Mutations in a nanobody designed against phosphoribosyl-AMP cyclohydrolase

The target was phosphoribosyl-AMP cyclohydrolase from Bacillus cereus: MKPNFSKGLLPAVVIEEGTKEVLMLAYMNEEAYEKTLETKRTWFYSRSRRSLWNKGETSGNVQHVQSLYLDCDQDAIVVVVKQVGPACHTGEKTCFHYKII

The starting nanobody, numbered sequentially along its chain, was: AVQLQASGGGFVQPGGSLRLSCAASGFTSSNMGTGWFRQAPGKEREFVSAIGSFGWVTYYADSVKGRFTISRDNSKNTVYLQMNSLRAEDTATYYCARIKNLYVPLSTDPSNYGVWGQGTQVTVSS

Structure prediction before any mutation:
């Protein structure tokens, strides 16, 4: 069973192992997915930069992949990680720290 | 500096097979995405096939799908292009190239590639 990249990038929801707290959302192409599985570090694709990137490579706030799940249609990914430091570039634990309701 | 050596070209009859090799030499600490391009006299260099750093992401030009297979052996720093059912239109100089860095995606665009090997000639003639 593999992610279906035929329609382009897939959303990857990153959650914390244990707490299951949603840390961030980013996107993967097939190459980012390959690198994520092979290195056990999260890799993503940036449309604006037209490049792959490895979460935390510069900041040290890396994500160690523990498990990975596909949704039932194979078009979305959940990555369970052990997060080093804050997951968000704002310095917050998660990127979902602005409550609307 | 990394250097690429393409080899395995030659003369073959239509319907024949050849296996090209692209060996990387020099100091390298990482496997890199690699592409094959070809250029016939008087024509533009065209994309043939590409393979990702770990070997399970592969791309093929429509003209070669089902006939060519790209693979890699990272223990030997070598990428292979198995060419089956060769045709006269496959006659060209074949070049291998590595993507510019770890963050550049594979592409049909030669500008995404930073290190180019010397070509190897493939001639398909009856």
């Amino acid at each position: 069973m593999k992610p279906n990249f035929s329609k382009g990038l897939l959303p990857a929801v990153v959650i914390e192992e244990g707490t299951k707290e949603v840390l961030m959302l980013a996107y993967m192409n097939e190459e980012a997915y390959e690198k994520t599985l092979e290195t056990k570090r999260t890799w993503f694709y940036s449309r604006s930069r037209r490049s792959l990137w490895n979460k935390g490579e510069t900041s040290g706030n890396v994500q160690h992949v523990q498990s990975l799940y596909l949704d039932c249609d194979q078009d979305a990914i959940v990555v369970v990680v052990k997060q080093v430091g804050p997951a968000c570039h704002t310095g917050e634990k998660t990127c979902f720290h602005y409550k609307i309701i | 500096a990394v250097q690429l050596q393409a080899s395995g070209g030659g003369f073959v009859q239509p319907g024949g097979s050849l296996r090209l090799s692209c060996a990387a030499s020099g100091f390298t600490s990482s496997n890199m995405g690699t592409g094959w391009f070809r250029q016939a006299p008087g024509k533009e260099r065209e994309f043939v096939s590409a393979i990702g750093s770990f070997g399970w992401v592969t791309y093929y030009a429509d003209s070669v799908k089902g006939r060519f297979t790209i693979s890699r052996d990272n223990s030997k720093n070598t990428v292979y292009l198995q060419m089956n059912s060769l045709r006269a239109e496959d006659t060209a100089t074949y070049y291998c190239a590595r993507i510019k860095n770890l963050y550049v995606p594979l592409s049909t665009d030669p500008s995404n590639y930073g290190v180019w090997g010397q070509g190897t000639q493939v001639t398909v003639s009856s």

All structures and outcomes described here were computed, and none was tested by experiment.

Carrying Y59A, the first variant was predicted to bind far more weakly than the starting design, which remained the running best. Y59, in the binder's CDR2 loop, had only grazed target E30, yet the alanine variant could not be placed reliably on the target. So slight a contact did not explain the loss; the tyrosine ring may have supported the binder's own structure.

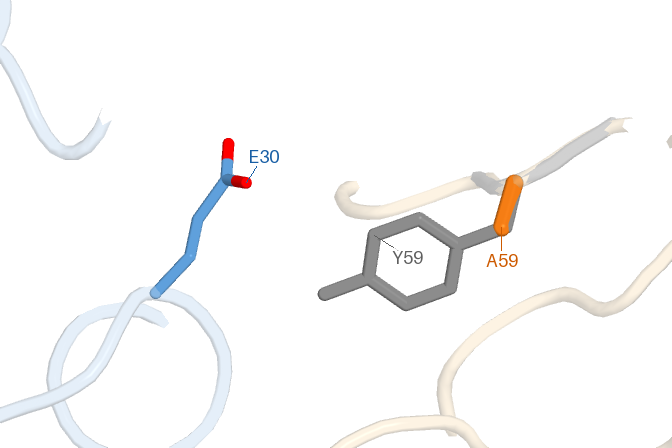
Y59A near target E30, with the variant overlaid on the earlier pose, the old side chain in gray, the new in orange and the target in blue. These views use one predicted model apiece and draw its polar contacts as dashes; the text goes by what most predictions agree on, which may be fewer bonds.

A check of F54L with L106A showed predicted affinity sharply down. F54 in CDR2 had rested against target helix residues E34, K35 and E38, while L106 in CDR3 had lain against target E31 and made a backbone hydrogen bond to it. No dependable binding geometry emerged, and this variant alone could not apportion the loss between the mutations.

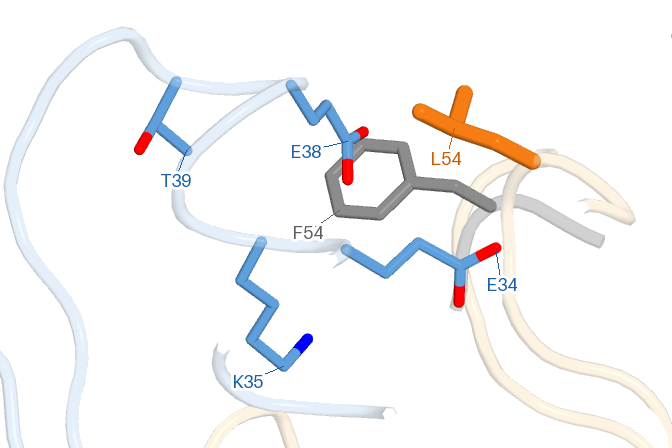
F54L beside target E34, K35, E38 and T39.

As for F54N, it greatly weakened modelled affinity for the target. Glutamate and lysine have charged tips but hydrocarbon stems, so target E34, K35 and E38 could offer a nonpolar bed to the binder's phenyl ring. The small, polar asparagine presumably could not cover that surface, and the binder's position became uncertain.

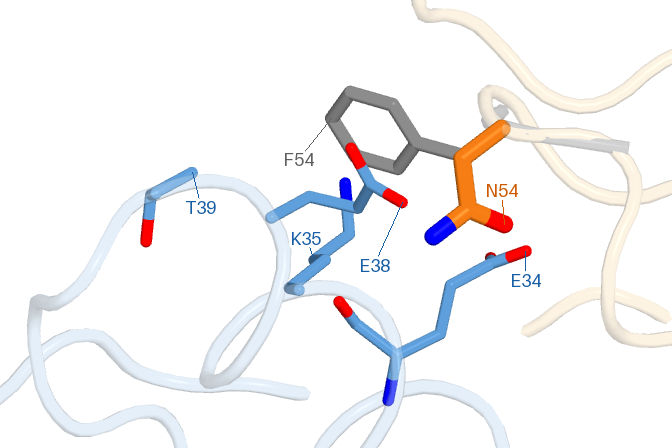
F54N overlaid on the earlier pose, with target E34, K35, E38 and T39.

With F54L alone, the binder was expected to be far weaker than the running best. Leucine kept the position hydrophobic, but the fit against target E34, K35 and E38 gave way to an unresolved complex. This mutation was therefore damaging even without L106A, which suggested that the size and flat face of the ring mattered.

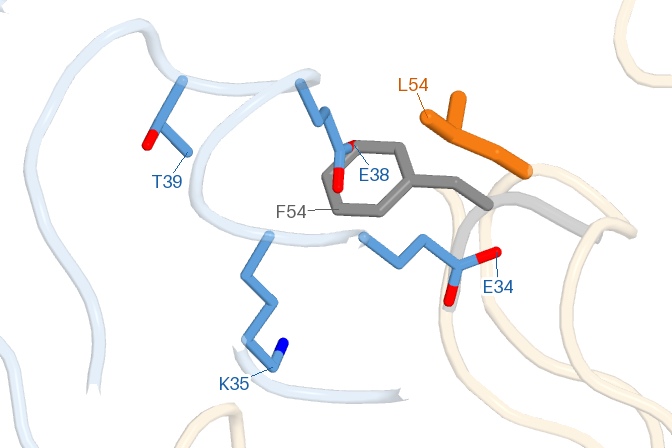
F54L next to target E34, K35, E38 and T39.

When F54S and L106H were assessed together, computed affinity fell steeply. Serine removed the ring from the target helix, and histidine put a more polar group where leucine had met target E31. No credible arrangement of the two proteins remained. Given the other results at binder position 54, losing the ring may have sufficed, but neither mutation was tried alone.

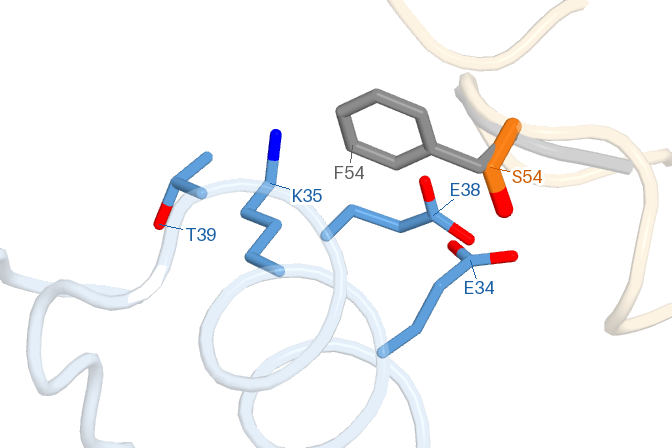
F54S superimposed on the earlier pose, with target E34, K35, E38 and T39.

The mutation S53G weakened predicted affinity for the target. S53 in CDR2 had made only glancing contact with target E34 and K35, and the glycine variant had no well-defined binding mode. Glycine allows a backbone more freedom, so it may have loosened the loop that presented the neighboring F54.

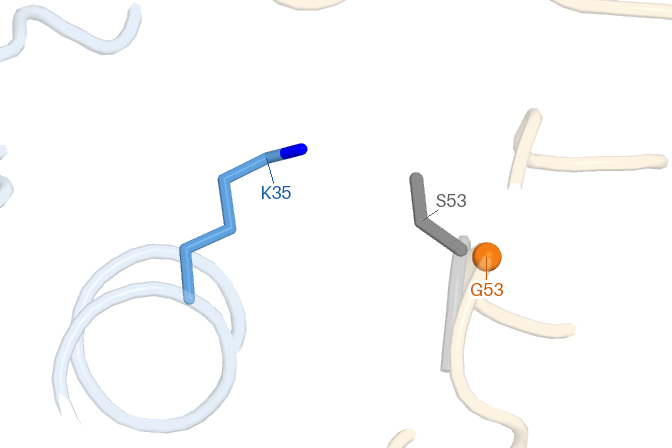
S53G near target K35.

Bearing Y59F and Y103N, the binder was predicted to be much weaker than the running best. Y103 in CDR3 had nestled against target W43, L52 and E57, with a backbone-to-backbone hydrogen bond to L52 and a further bond to E57. Binder Y59, which had skimmed target E30, lost only its hydroxyl. The variant could not be positioned with confidence, and removal of the ring at 103 seemed the likelier cause, although the pair could not establish that.

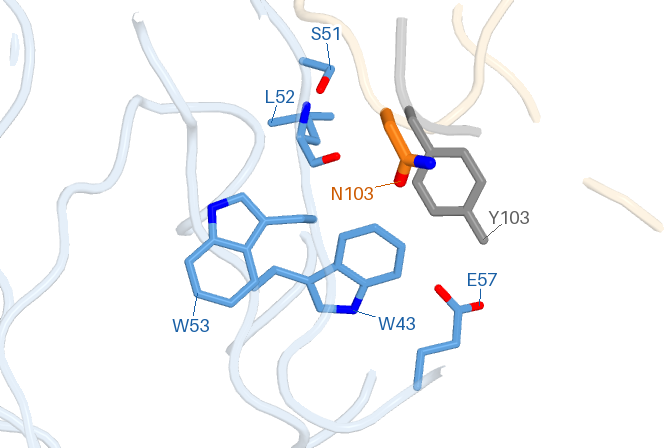
Y103N overlaid on the earlier pose, with target W43, S51, L52, W53 and E57.

Evaluation of V104T showed predicted affinity up, and this variant became the running best. V104 in CDR3 had made no persistent contact with the target, and threonine only brushed target L52, too little to explain the gain. Threonine keeps the branched shape of valine while exchanging a methyl for a hydroxyl, which may have suited the loop between Y103 and P105. V104T was carried forward.

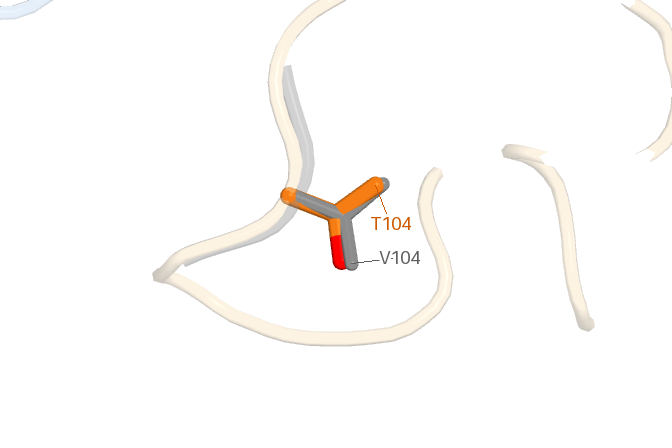
V104T, with no target residue near enough to be drawn.

On this new background, F54L greatly reduced computed affinity for the target. The phenylalanine had still lain across target E34, K35 and E38, and leucine again left the complex poorly defined. The benefit of T104 in CDR3 evidently could not make up for losing the ring in CDR2.

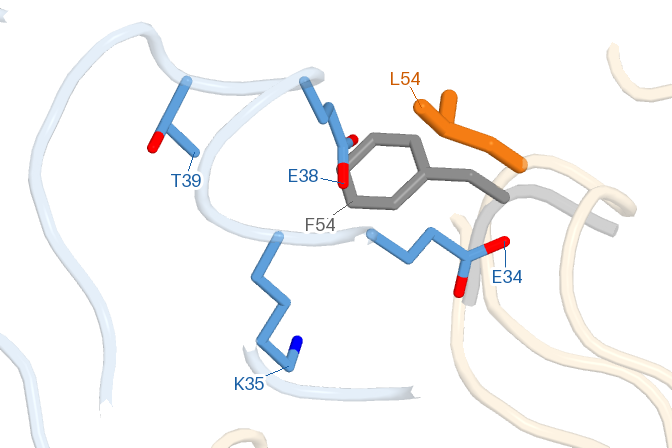
F54L with target E34, K35, E38 and T39.

Carrying L102M, the binder was expected to bind about as well as the running best. L102 in CDR3 had lightly touched target K35, W43 and L52, whereas methionine settled against W43. A flexible, sulfur-containing chain often sits well on an aromatic ring, but the cost of ordering it may have offset the closer contact. Leucine was retained.

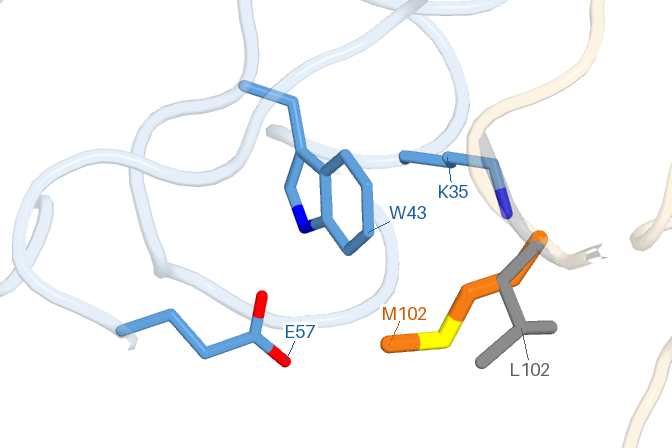
L102M beside target K35, W43 and E57.

A check of Y103L put modelled affinity far below that of the running best. The tyrosine had both packed against target W43, L52 and E57 and formed hydrogen bonds there, while the leucine variant had no trustworthy placement. Leucine offers neither an aromatic face nor a hydroxyl, so hydrophobic bulk alone appeared insufficient at this site.

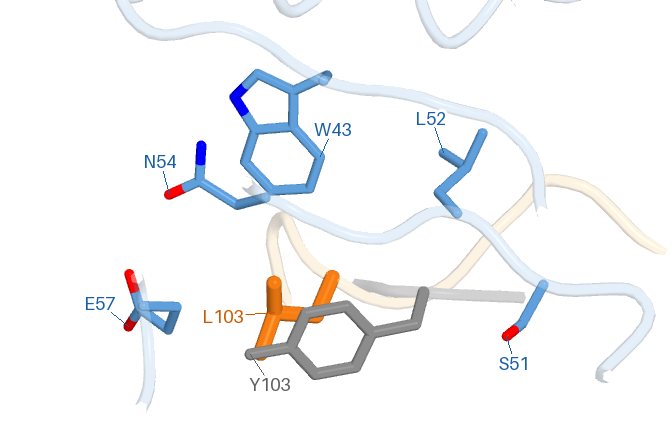
Y103L among target W43, S51, L52, N54 and E57.

Taken together, T34M and W56S improved predicted affinity for the target. W56 in CDR2 had leaned on target E34, L37 and E38, with a hydrogen bond to E38 and a backbone hydrogen bond to E34. Serine gave up the packing and the bond to E38, kept the backbone bond and added another hydrogen bond to E34. Binder F54 also gained a backbone hydrogen bond to that glutamate.

A small hydroxyl side chain is a good partner for a carboxylate, and it may have let the loop close more neatly around target E34. Binder position 34, in CDR1, had no lasting target contact as threonine or methionine, but could have acted through the nanobody's fold, so neither mutation could take sole credit. Both joined V104T in the new running best.

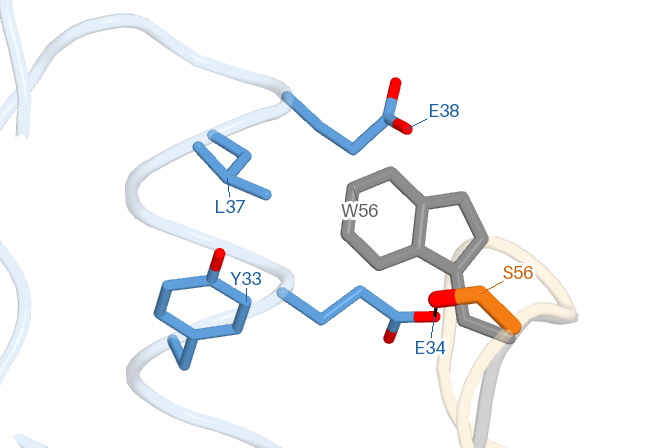
W56S beside target Y33, E34, L37 and E38.

With G33A and P105S, the binder was modelled as far weaker than this running best. P105 in CDR3 had sat against target Y45, while G33 in CDR1 had made no consistent target contact. The variant's binding geometry was uncertain. Serine removed a rigid ring and alanine added a methyl where space may have been tight, but their effects could not be separated.

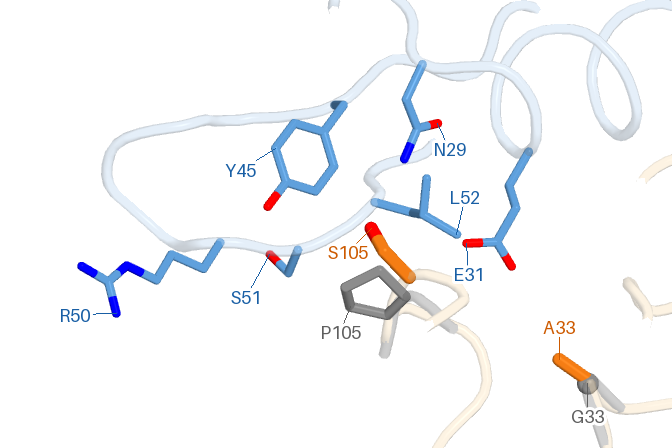
P105S and G33A overlaid on the earlier pose, with target N29, E31, Y45, R50, S51 and L52.

When P105N was assessed alone, predicted affinity dropped sharply. The proline's contact with target Y45 was replaced by no clear mode of binding. Proline both stacks well on aromatic rings and restrains its own backbone, and asparagine, like serine, probably served neither purpose.

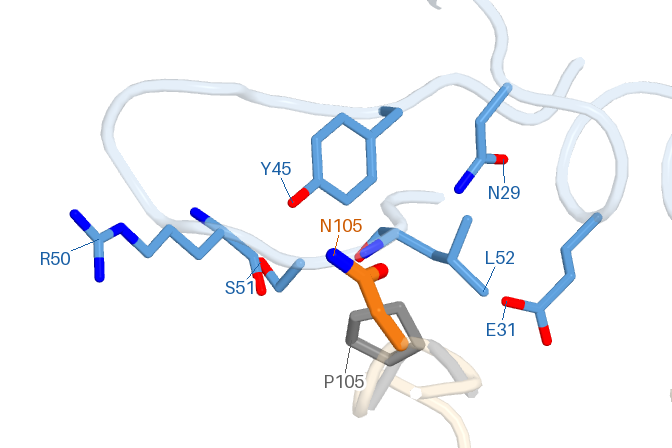
P105N superimposed on the earlier pose, with target N29, E31, Y45, R50, S51 and L52.

As for G52S with F54L, the pair greatly weakened expected affinity for the target. G52 in CDR2 had scarcely reached target E34, and serine formed a hydrogen bond to it. However, binder L54 kept only the packing against target E34 and E38, losing the K35 contact and the backbone bond to E34. Binder V57 also lost its packing and backbone bond with E34. The new hydrogen bond apparently did not compensate for a poorer fit along the loop, though the effect of G52S alone remained unknown.

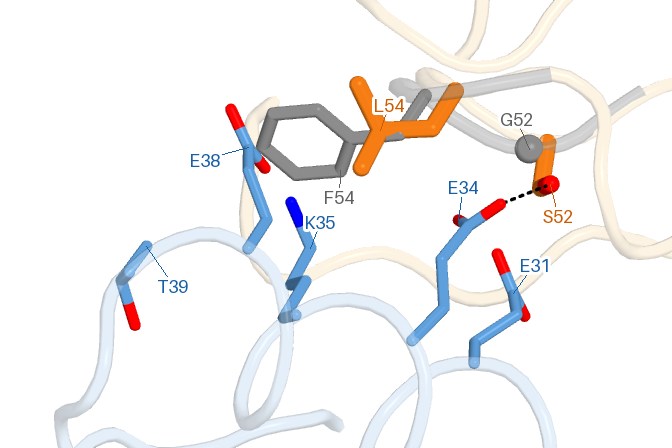
F54L and G52S with target E31, E34, K35, E38 and T39.

Carrying Y103N as its only new mutation, the binder was predicted to be far weaker than the running best. The tyrosine's contacts with target W43, L52 and E57 gave way to an indeterminate complex, this time with binder Y59 intact. Asparagine can form hydrogen bonds but was probably too short to span this patch. Together with Y103L, the result suggested a need for a large aromatic side chain.

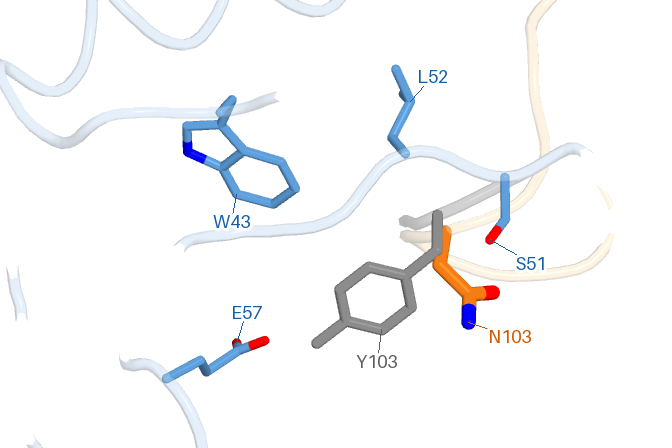
Y103N laid over the earlier pose, with target W43, S51, L52 and E57.

Evaluation of L102Q with L106F showed computed affinity steeply down. Glutamine at binder position 102 packed against target W43, which leucine had only grazed. Phenylalanine at 106 kept the backbone hydrogen bond to target E31 but lost the packing there, and binder F54 lost its backbone bond to target E34. The larger ring may have shifted the binder, or the polar glutamine may have been less tolerable than methionine; neither mutation was isolated.

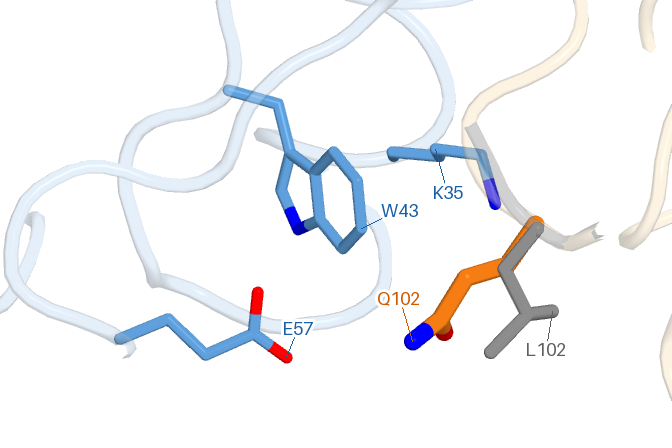
L102Q beside target K35, W43 and E57.

The best design overall carried T34M, W56S and V104T and was predicted to bind far better than the start, with moderate confidence in its modelled interface. Its sequence was: AVQLQASGGGFVQPGGSLRLSCAASGFTSSNMGMGWFRQAPGKEREFVSAIGSFGSVTYYADSVKGRFTISRDNSKNTVYLQMNSLRAEDTATYYCARIKNLYTPLSTDPSNYGVWGQGTQVTVSS

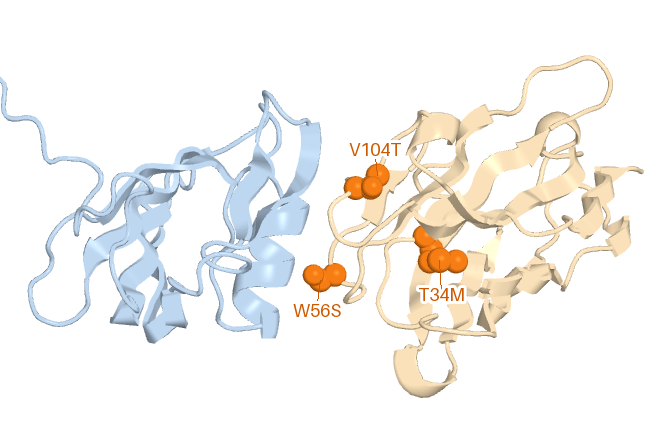
The whole final complex, with the target in pale blue, the binder in pale orange and the side chains that differ from the start as orange spheres.

The predictions favored a binder that held two parts of this target. On the glutamate-rich helix, they favored phenylalanine at binder position 54 across target E34, K35 and E38, with the backbone of binder residues 54 to 57 hydrogen bonding to E34. Serine at 56 was preferred in company with methionine at binder position 34. Binder V57 and L106 supplied aliphatic packing around target E31.

On the target's strands and nearby loop, the predictions favored tyrosine at binder position 103 against target W43, L52 and E57, and proline at 105 against target Y45. Threonine was preferred to valine between them, and either leucine or methionine served at 102. The changes to avoid were replacing the rings at 54, 103 or 105, combining glutamine at 102 with phenylalanine at 106, and trimming S53 to glycine or Y59 to alanine, even though those last two residues hardly met the target.